# Substitutions in a minibinder against an ACT domain-containing protein

The target was an ACT domain-containing protein from candidate division MSBL1.

Target sequence: MRARIEMELEDTPGQLVKVLKPVSRYGANIQNVVHKREEMTPLGRVPVTVIFEVKQEGRLQKILDEVKEAGAKITRVGEEEAAVRAVVLLVGDIIGTDVRDSLDRINSIKGAKVSDLNLAIGESDEEHSARVIIWATDKEKLQSAVLKLKEIAEEKNLLVIDPMG

Starting minibinder: HLSKEELSEELAYIAKVLAKEASKYLKKNGLDVKKFEKRIKALFQALIKAALEGNIDEEFEKILRNAEKLSSAVKRFAKIFYQLVKLLLDQ

Backbone model:
């Protein structure tokens, strides 16, 4: 399972390392650590989010217990779904209709982004073809991003081919 | 990566979408829809077979060598399909 722990740490040297040791000790794969010192609580604690994979649910509880003992205040525990992606094909005047605008609008969706754009540009008067890869943190956000791409394509008179999502 | 069965389904879907676009294009330009659409679909099937066999570049080169015998509409959609297949396989 992919676990997400939200916690608060004291703003002292070495605290992050101290609370991450239990995660590694139980063989969990740490995938992301977000340490938001700029969002310090009124009590002077720093918000931290850790995302890791663990093979057994029983190991998760042991990790949580030891993280607490290391000095972290756990504020939320949840399951983080694996990142999902969609491949979408476009045909039309992709460059001439402002590809930057298209990318910026999709990337504005929290938890989604265009991770790859591959263009095939033919002769000077030929239509462009493109492969767009969208990554998202969950299927709902992925579907929202794909729908946004389809809206953008309709505005710009681009053909959308969504072979599998 | 796609299995051969998944790839065949994806290519068939792409061909179906492009065939509909080809029909719209042919109508808009006053061309013989049934005649040219039939030719475009035949080229799509040849390119699908070639893609599944790993020789799409060779088959597309055959199409280009005979390009002066093809209408501009037929050539246009064969090129679009070839480009989309190459983009899809470039993973």
């Amino acid at each position: 399972m992919r676990a997400r722990i939200e916690m608060e740490l004291e703003d002292t040297p070495g605290q992050l390392v101290k609370v991450l040791k239990p995660v590694s000790r139980y063989g969990a794969n740490i995938q992301n650590v977000v340490h938001k010192r700029e969002e310090m609580t009124p009590l002077g604690r720093v918000p931290v989010t850790v995302i890791f994979e663990v093979k057994q649910e029983g190991r998760l509880q042991k990790i949580l217990d030891e993280v607490k003992e290391a000095g972290a205040k756990i504020t939320r525990v949840g399951e983080e779904e694996a990142a999902v992606r969609a491949v979408v094909l476009l045909v039309g005047d992709i460059i001439g209709t402002d590809v930057r605008d298209s990318l910026d609008r999709i990337n504005s969706i929290k938890g989604a982004k265009v991770s790859d754009l591959n263009l095939a540009i033919g002769e000077s008067d030929e239509e462009h073809s493109a492969r767009v890869i969208i990554w998202a943190t969950d299927k709902e956000k992925l579907q929202s991003a794909v729908l946004k791409l389809k809206e953008i394509a309709e505005e710009k008179n681009l053909l959308v081919i969504d072979p599998m999502g | 990566h796609l299995s051969k069965e998944e790839l065949s389904e994806e290519l068939a879907y792409i061909a179906k979408v492009l065939a509909k676009e080809a029909s719209k294009y042919l109508k808009k330009n006053g061309l013989d829809v049934k005649k040219f659409e039939k030719r475009i679909k035949a080229l799509f099937q040849a390119l699908i077979k070639a893609a599944l066999e790993g020789n799409i570049d060779e088959e597309f080169e055959k199409i280009l060598r005979n390009a002066e015998k093809l209408s501009s509409a037929v050539k246009r959609f064969a090129k679009i399909f070839y480009q989309l297949v190459k983009l899809l396989l470039d993973q």

All structures and binding outcomes here are computed predictions, and none has been checked by experiment.

## Variant 1: L18F and L84I

With L18F and L84I together, predicted affinity was far lower than for the starting design. Binder Leu18, in helix 1, had rested against target Ile161, and binder Leu84, in helix 4, against target Leu89 and Val91. The variant could not be placed on the target with confidence, so its contacts are unknown. Both substitutions kept hydrophobic character, which suggests a problem of shape, but either could have been responsible. Neither was kept.

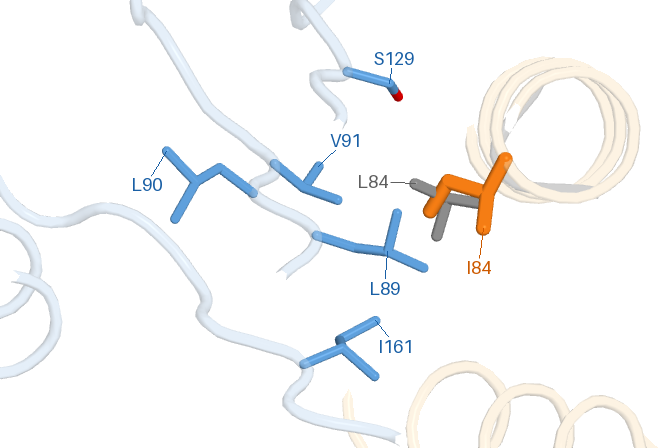
L84I overlaid on the earlier design's pose near target Leu89, Val91 and Ile161, with the old side chain gray, the new one orange and target residues blue. Throughout, dashed lines are the polar contacts of just the one model drawn; a bond that most other predictions lack is treated as absent in the text.

## Variant 2: E21Y and L88F

The pair E21Y and L88F outperformed the starting design in silico. In helix 1, binder Tyr21 retained the glutamate's contact with target Leu159 and also lay against target Glu127, forming a hydrogen bond with it. In helix 4, binder Leu88 had made no lasting contact, whereas Phe88 reached target Val87. The aromatic rings plausibly covered more of the hydrophobic strand surface, though their contributions were not separated. This became the best design so far.

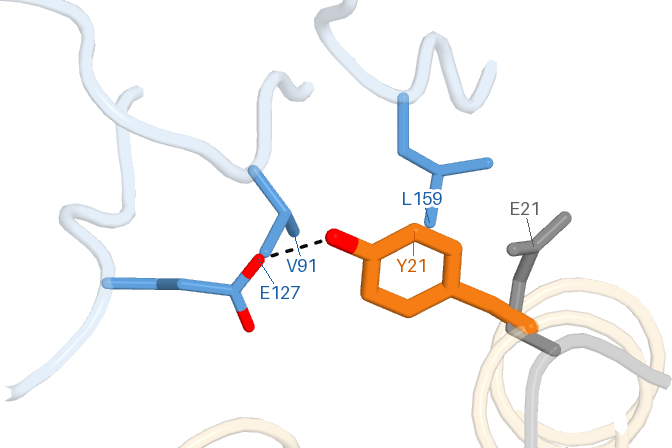
E21Y with target Val91, Glu127 and Leu159.

## Variant 3: F36N

F36N left predicted affinity essentially unchanged. This binder position lies in helix 2, and neither phenylalanine nor asparagine engaged the target from it, which probably explains why so large a chemical change mattered so little. Phe36 stayed.

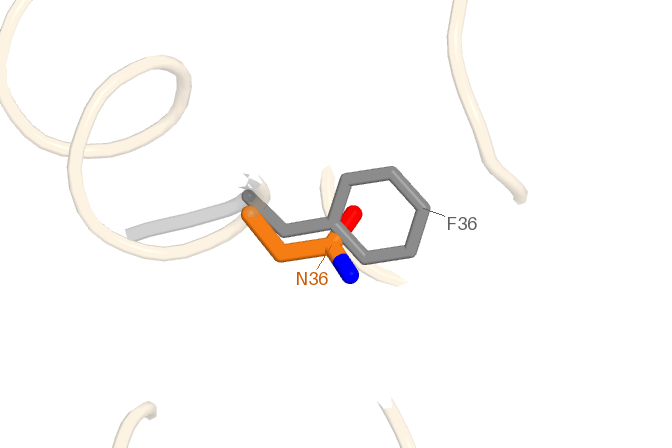
F36N, with no target residue near enough to show.

## Variant 4: E10A

The modelled interaction got stronger with E10A alone. Binder Glu10, in helix 1, had lain against target Met164, while the alanine only grazed target Pro163. Meanwhile binder Leu2 gained contact with Met164, and binder Val17 with target Leu159. Removing a charged side chain from beside these nonpolar residues may have let the binder's hydrophobic groups settle closer. E10A was carried forward into the best design so far.

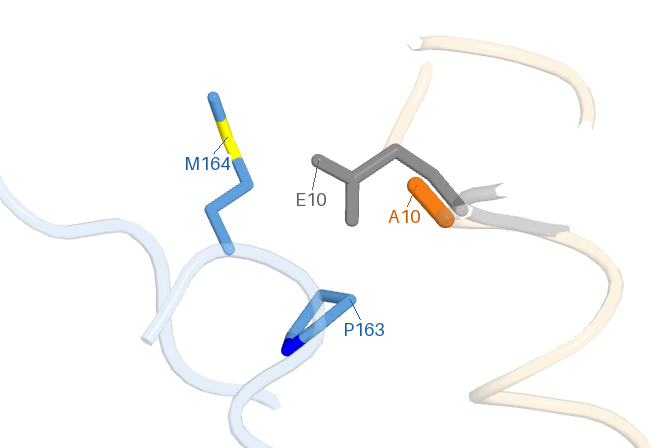
E10A beside target Pro163 and Met164.

## Variant 5: Q45S

Q45S performed about as well in silico as the best design so far. The binder's helix 2 made no persistent target contact at this position with either glutamine or serine, so shortening the side chain had no evident interaction to disturb. It was not adopted.

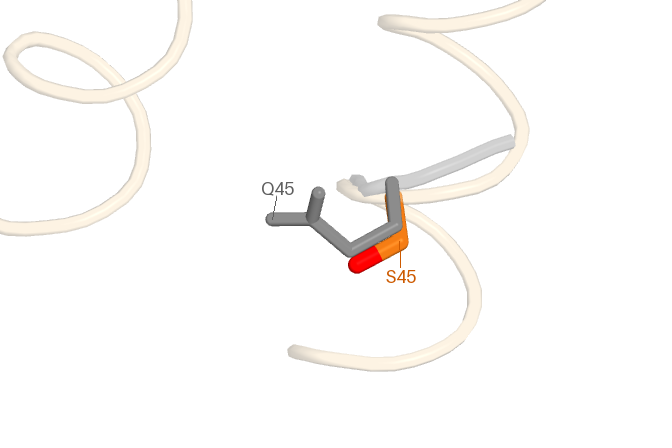
Q45S, with no target residue within drawing distance.

## Variant 6: L84F

The L84F variant was predicted to bind far more weakly. Binder Leu84 had sat against target Leu89, Val91 and Ser129. Phenylalanine kept those neighbours and added target Leu90 and Ile161, but binder Lys79 lost target Glu126 and binder Gln91 lost target Val87. The rigid ring may have been too bulky for helix 4 to seat properly, so touching more of the target at one position brought no advantage. Leu84 was retained.

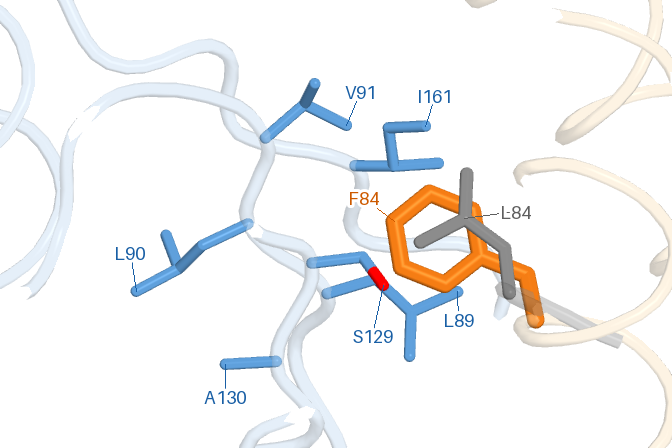
L84F among target Leu89, Leu90, Val91, Ser129 and Ile161.

## Variant 7: L18Y

L18Y made little difference to the modelled interaction. In the best design so far, binder Leu18 only brushed target Leu159. Tyrosine reached target Val91 instead, while neighbouring binder Val17 lost its contact with Leu159, and the gain and loss may have cancelled. Room for a ring here casts some suspicion on L84I in the first variant, although both the ring and the surrounding sequence differed. Leu18 stayed.

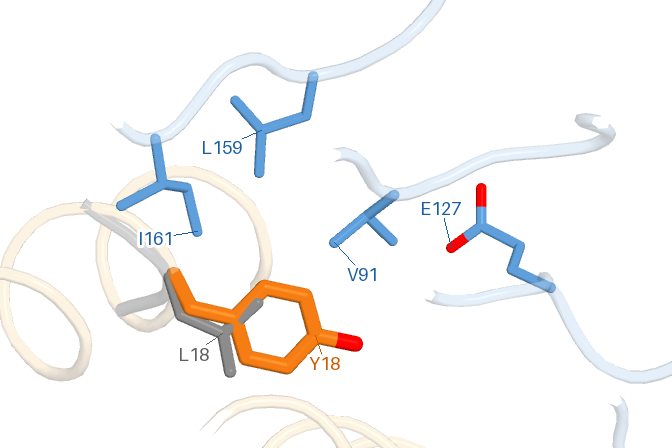
L18Y with target Val91, Glu127, Leu159 and Ile161.

## Variant 8: L84D and F88S

Combining L84D with F88S sent predicted affinity sharply lower. Binder Leu84 had covered target Leu89, Val91 and Ser129, and binder Phe88 had lain against target Pro163 and Met164. No reliable bound arrangement emerged for the variant. Replacing these hydrophobic side chains with a charged one and a small polar one probably removed much of the nonpolar face of helix 4, though the effect cannot be divided between them. Both were discarded.

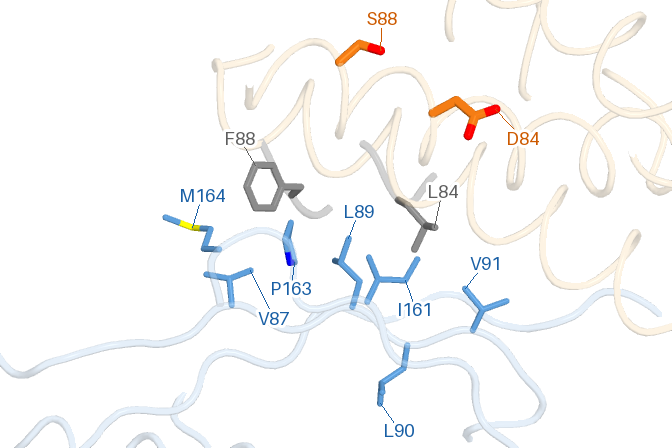
L84D and F88S superimposed on the earlier design's pose, near target Val87, Leu89, Val91, Pro163 and Met164.

## Variant 9: K4R

With K4R, predicted affinity held about level. The substitution preserved a positive charge near the start of the binder's helix 1, where neither side chain was in regular contact with the target. It was not carried forward.

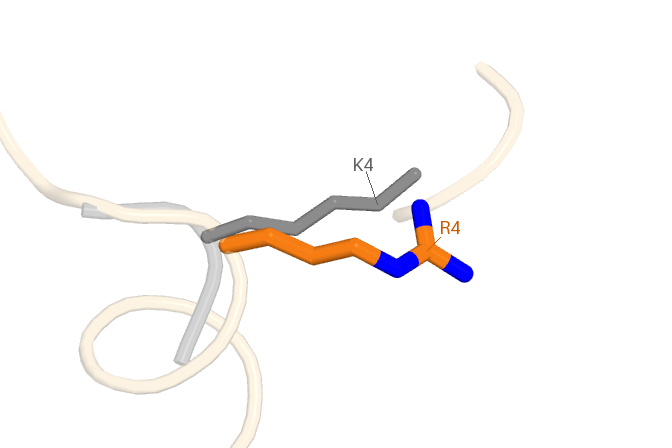
K4R, with no target residue close enough to appear.

## Variant 10: I56V, F60Y and D90N

Together, I56V, F60Y and D90N gave a variant predicted to bind more tightly. Binder positions 56 and 60, in helix 3, stayed clear of the target before and after. At the end of helix 4, Asn90 kept the backbone hydrogen bond that Asp90 had made with target Arg131.

The contacts that changed lay elsewhere. Binder Arg76 came against target Glu123 and Glu127, and binder Lys79 exchanged its contact with target Glu126 for a hydrogen bond to the backbone of target Gly122. Binder Tyr21 lost its contact and hydrogen bond with Glu127. A closer fit to this acidic loop may explain the gain, but no single substitution can be credited. All three entered the best design so far.

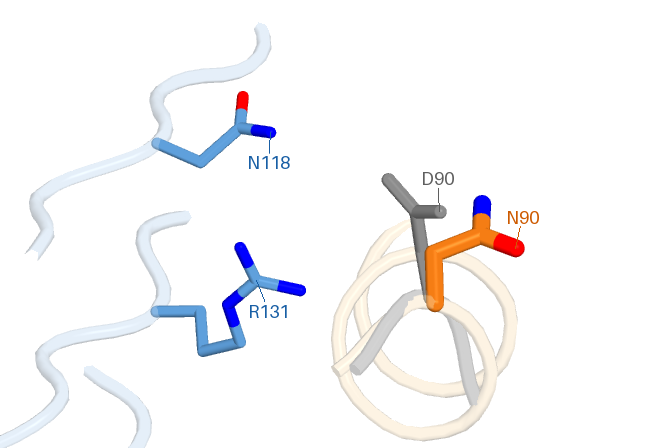
D90N beside target Asn118 and Arg131.

## Variant 11: L84D

On its own, L84D greatly underperformed the best design so far in silico. The leucine's contacts with target Leu89, Val91 and Ser129 gave way to a complex too uncertain to interpret. Aspartate at this binder position was therefore sufficient for a large predicted loss, even with Phe88 present. The likely reason is the cost of burying a carboxylate against mostly nonpolar side chains. Leu84 remained.

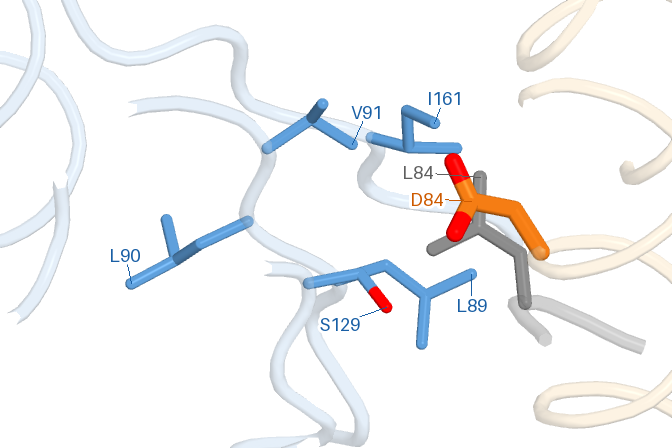
L84D with target Leu89, Val91, Ser129 and Ile161.

## Variant 12: L2Y, A10N and F88W

The modelled interaction was about as strong after L2Y, A10N and F88W as before. In the binder's opening loop, Tyr2 met target Met164 as leucine had. Binder Asn10 rested on target Pro163, which alanine had only skimmed. Binder Trp88 kept the phenylalanine's contacts with target Val87, Pro163 and Met164 and added target Leu89. This end of the interface seemed to accommodate larger side chains without rewarding them, although opposing effects could have cancelled. None was kept.

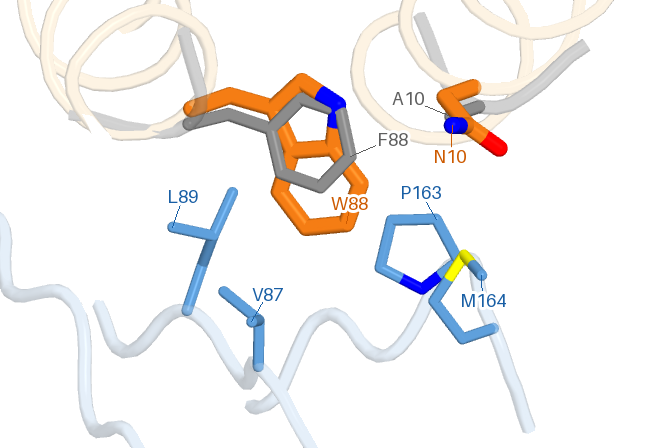
F88W and A10N with target Val87, Leu89, Pro163 and Met164.

## Variant 13: R76I, L87P and Q91R

Predicted affinity was much lower with R76I, L87P and Q91R. Binder Ile76 touched target Glu126 but could not replace the arginine's salt bridge to target Glu127. Binder Leu87 had spanned target Asn118, Ser129, Ala130 and Arg131, whereas proline touched only Arg131 and lost the backbone hydrogen bond to it. At the binder's tail, Arg91 gave up the glutamine's contacts with target Val87 and Arg131.

Binder Lys79 and Gln83 also lost their hydrogen bonds to the target backbone, and new contacts from binder Tyr21 and Tyr25 to Glu127 did not compensate. Proline may have distorted helix 4, but any of the substitutions could have contributed. All were dropped.

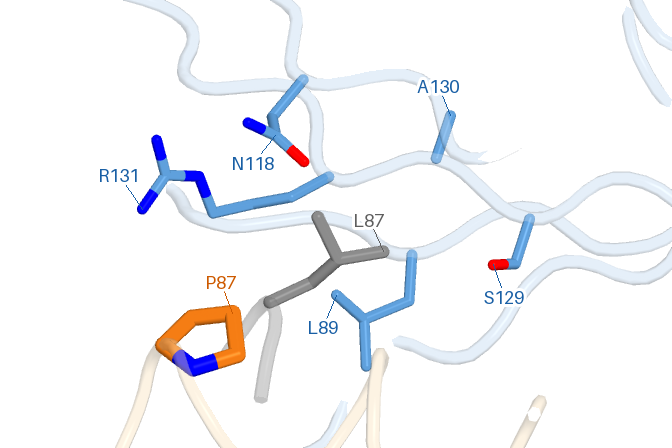
L87P with target Asn118, Ser129, Ala130 and Arg131.

## Variant 14: L84M

L84M made the modelled interaction weaker, though less drastically than phenylalanine or aspartate had. Binder Met84 touched the same target residues as leucine, Leu89, Val91 and Ser129, and binder Gln83 gained contact with Ser129. The contacts alone do not explain the decline. The flexible, unbranched methionine may simply have filled the site less snugly. Leucine was kept.

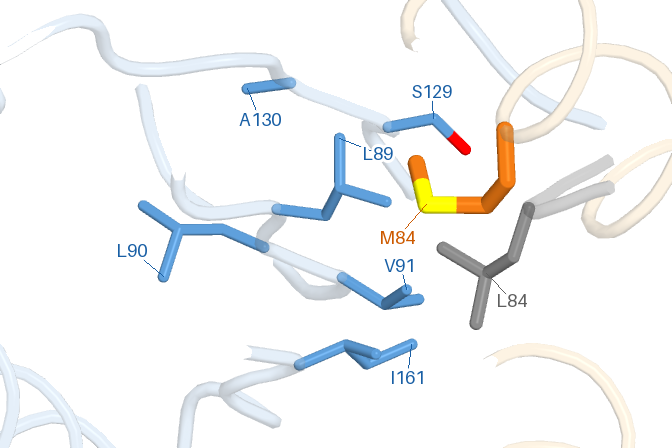
L84M among target Leu89, Val91, Ser129 and Ile161.

## Variant 15: L18N, R76K and L84R

The variant carrying L18N, R76K and L84R was predicted to bind much more weakly. Binder Asn18 lost the leucine's marginal contact with target Leu159. Binder Lys76, although still positive, kept neither the arginine's contact with target Glu123 nor its salt bridge to target Glu127. Binder Arg84 touched only target Val91.

Elsewhere, binder Ile14 lost target Ile161, binder Ala10 moved against target Pro163, and binder Lys79 left target Gly122 for a salt bridge with Glu126. A charge at position 84 is a plausible cause, given the aspartate result, but it was not isolated here. None was adopted.

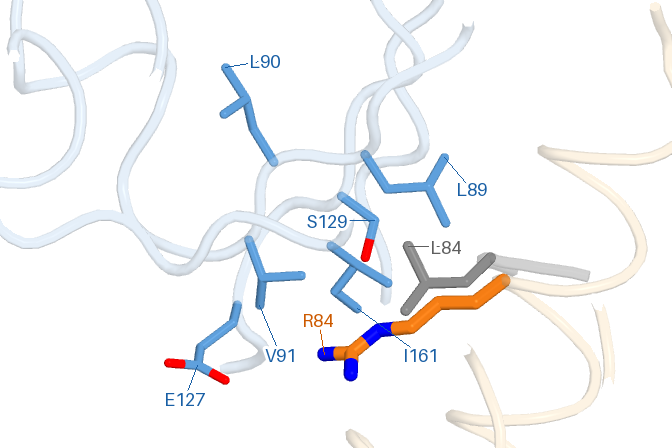
L84R with target Leu89, Val91, Ser129 and Ile161.

## Variant 16: A10F and I80Y

A10F with I80Y underperformed in silico by a wide margin. Binder Phe10 lay against target Pro163 and Met164, which alanine had hardly reached. In helix 4, Tyr80 kept the isoleucine's contacts with target Val91 and Glu127 and added a hydrogen bond to Glu127. However, binder Leu2 lost Met164, binder Phe88 lost target Val87, and binder Arg76 lost target Glu123. One or both rings may have crowded out established contacts. Neither substitution was retained.

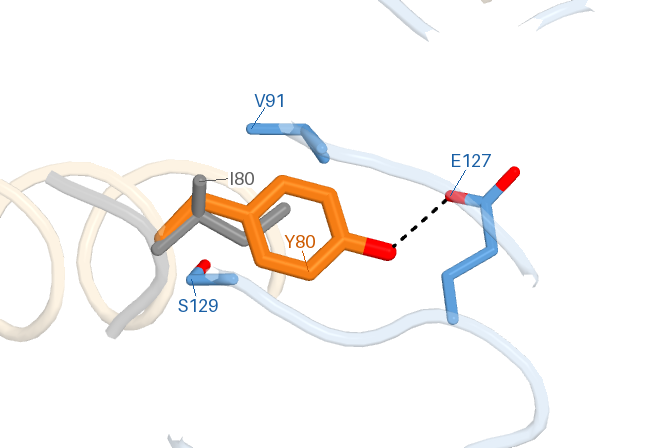
I80Y with target Val91, Glu127 and Ser129.

## Variant 17: L2M, Q83Y and L84F

The modelled interaction became far weaker with L2M, Q83Y and L84F. Binder Met2 still touched target Met164, and binder Phe84 kept the leucine's neighbours. Binder Gln83 had formed hydrogen bonds with target Ser129 and the backbone of target Ile121. Tyr83 stayed against target Ala120 but bonded instead to target Asn118 and the backbones of Asn118 and Ser129. Binder Lys79 lost target Gly122, and binder Ile80 lost target Glu127. L84F alone had already caused a large predicted loss, so this result says little about the other two substitutions. All were dropped.

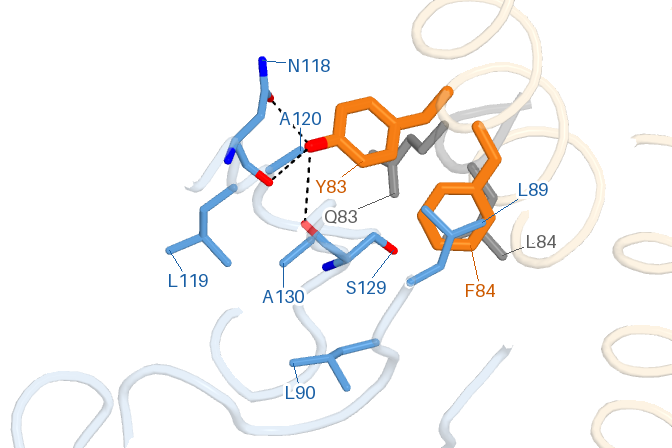
Q83Y and L84F with target Leu89, Asn118, Ala120 and Ser129.

## The final design

The best design overall was variant 10, which carried E10A, E21Y, I56V, F60Y, L88F and D90N. Its interface was modelled with confidence, and its predicted affinity was far higher than that of the starting design.

Final sequence: HLSKEELSEALAYIAKVLAKYASKYLKKNGLDVKKFEKRIKALFQALIKAALEGNVDEEYEKILRNAEKLSSAVKRFAKIFYQLVKLFLNQ

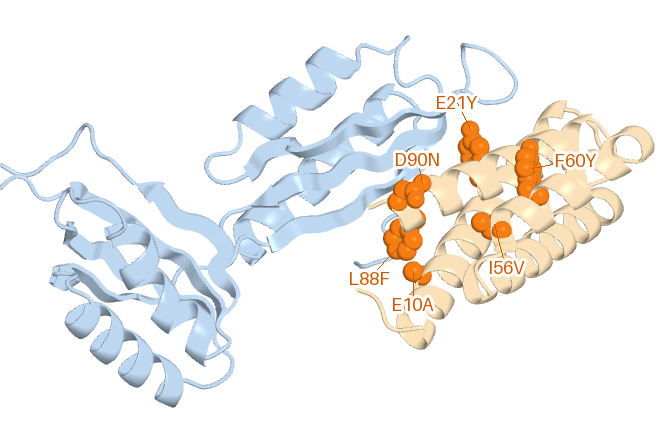
The final complex, with the target pale blue, the binder pale orange and side chains that differ from the start as orange spheres.

## What the predictions favor against this target

The predictions favored a closely fitted hydrophobic face from binder helices 1 and 4, laid across the target's strands. The clearest preference was for leucine at binder position 84, against target Leu89, Val91 and Ser129. Methionine lowered predicted affinity, and phenylalanine or aspartate lowered it greatly. Around it, binder Ile80 covered target Val91, and binder Leu87 spanned target Asn118 and Ser129 to Arg131. Binder Tyr13, Ile14 and Val17 gathered around target Ile161, although they were never varied.

Aromatic residues at binder positions 21 and 88 were favored as a pair, facing target Leu159 and the Val87, Pro163 and Met164 patch respectively. At binder position 10, alanine was preferred to glutamate, with binder Leu2 reaching Met164.

Polar contacts bordered this face. In the final model, binder Arg76 and Lys79 formed salt bridges with target Glu127 and Glu123 respectively, binder Gln83 bonded to target Ser129 and the Ile121 backbone, and binder Asn90 made a backbone hydrogen bond with target Arg131. Preserving these is the cautious choice, though their individual value was not established.

The predictions argue most firmly against charge or an aromatic ring at position 84. Proline at 87, replacement of Arg76, and rings at 10 and 80 appeared only in combinations with much lower predicted affinity, so they warrant caution. Single substitutions away from the interface, at 4, 36 and 45, changed little, and an added contact was no guarantee of tighter predicted binding when established ones were lost.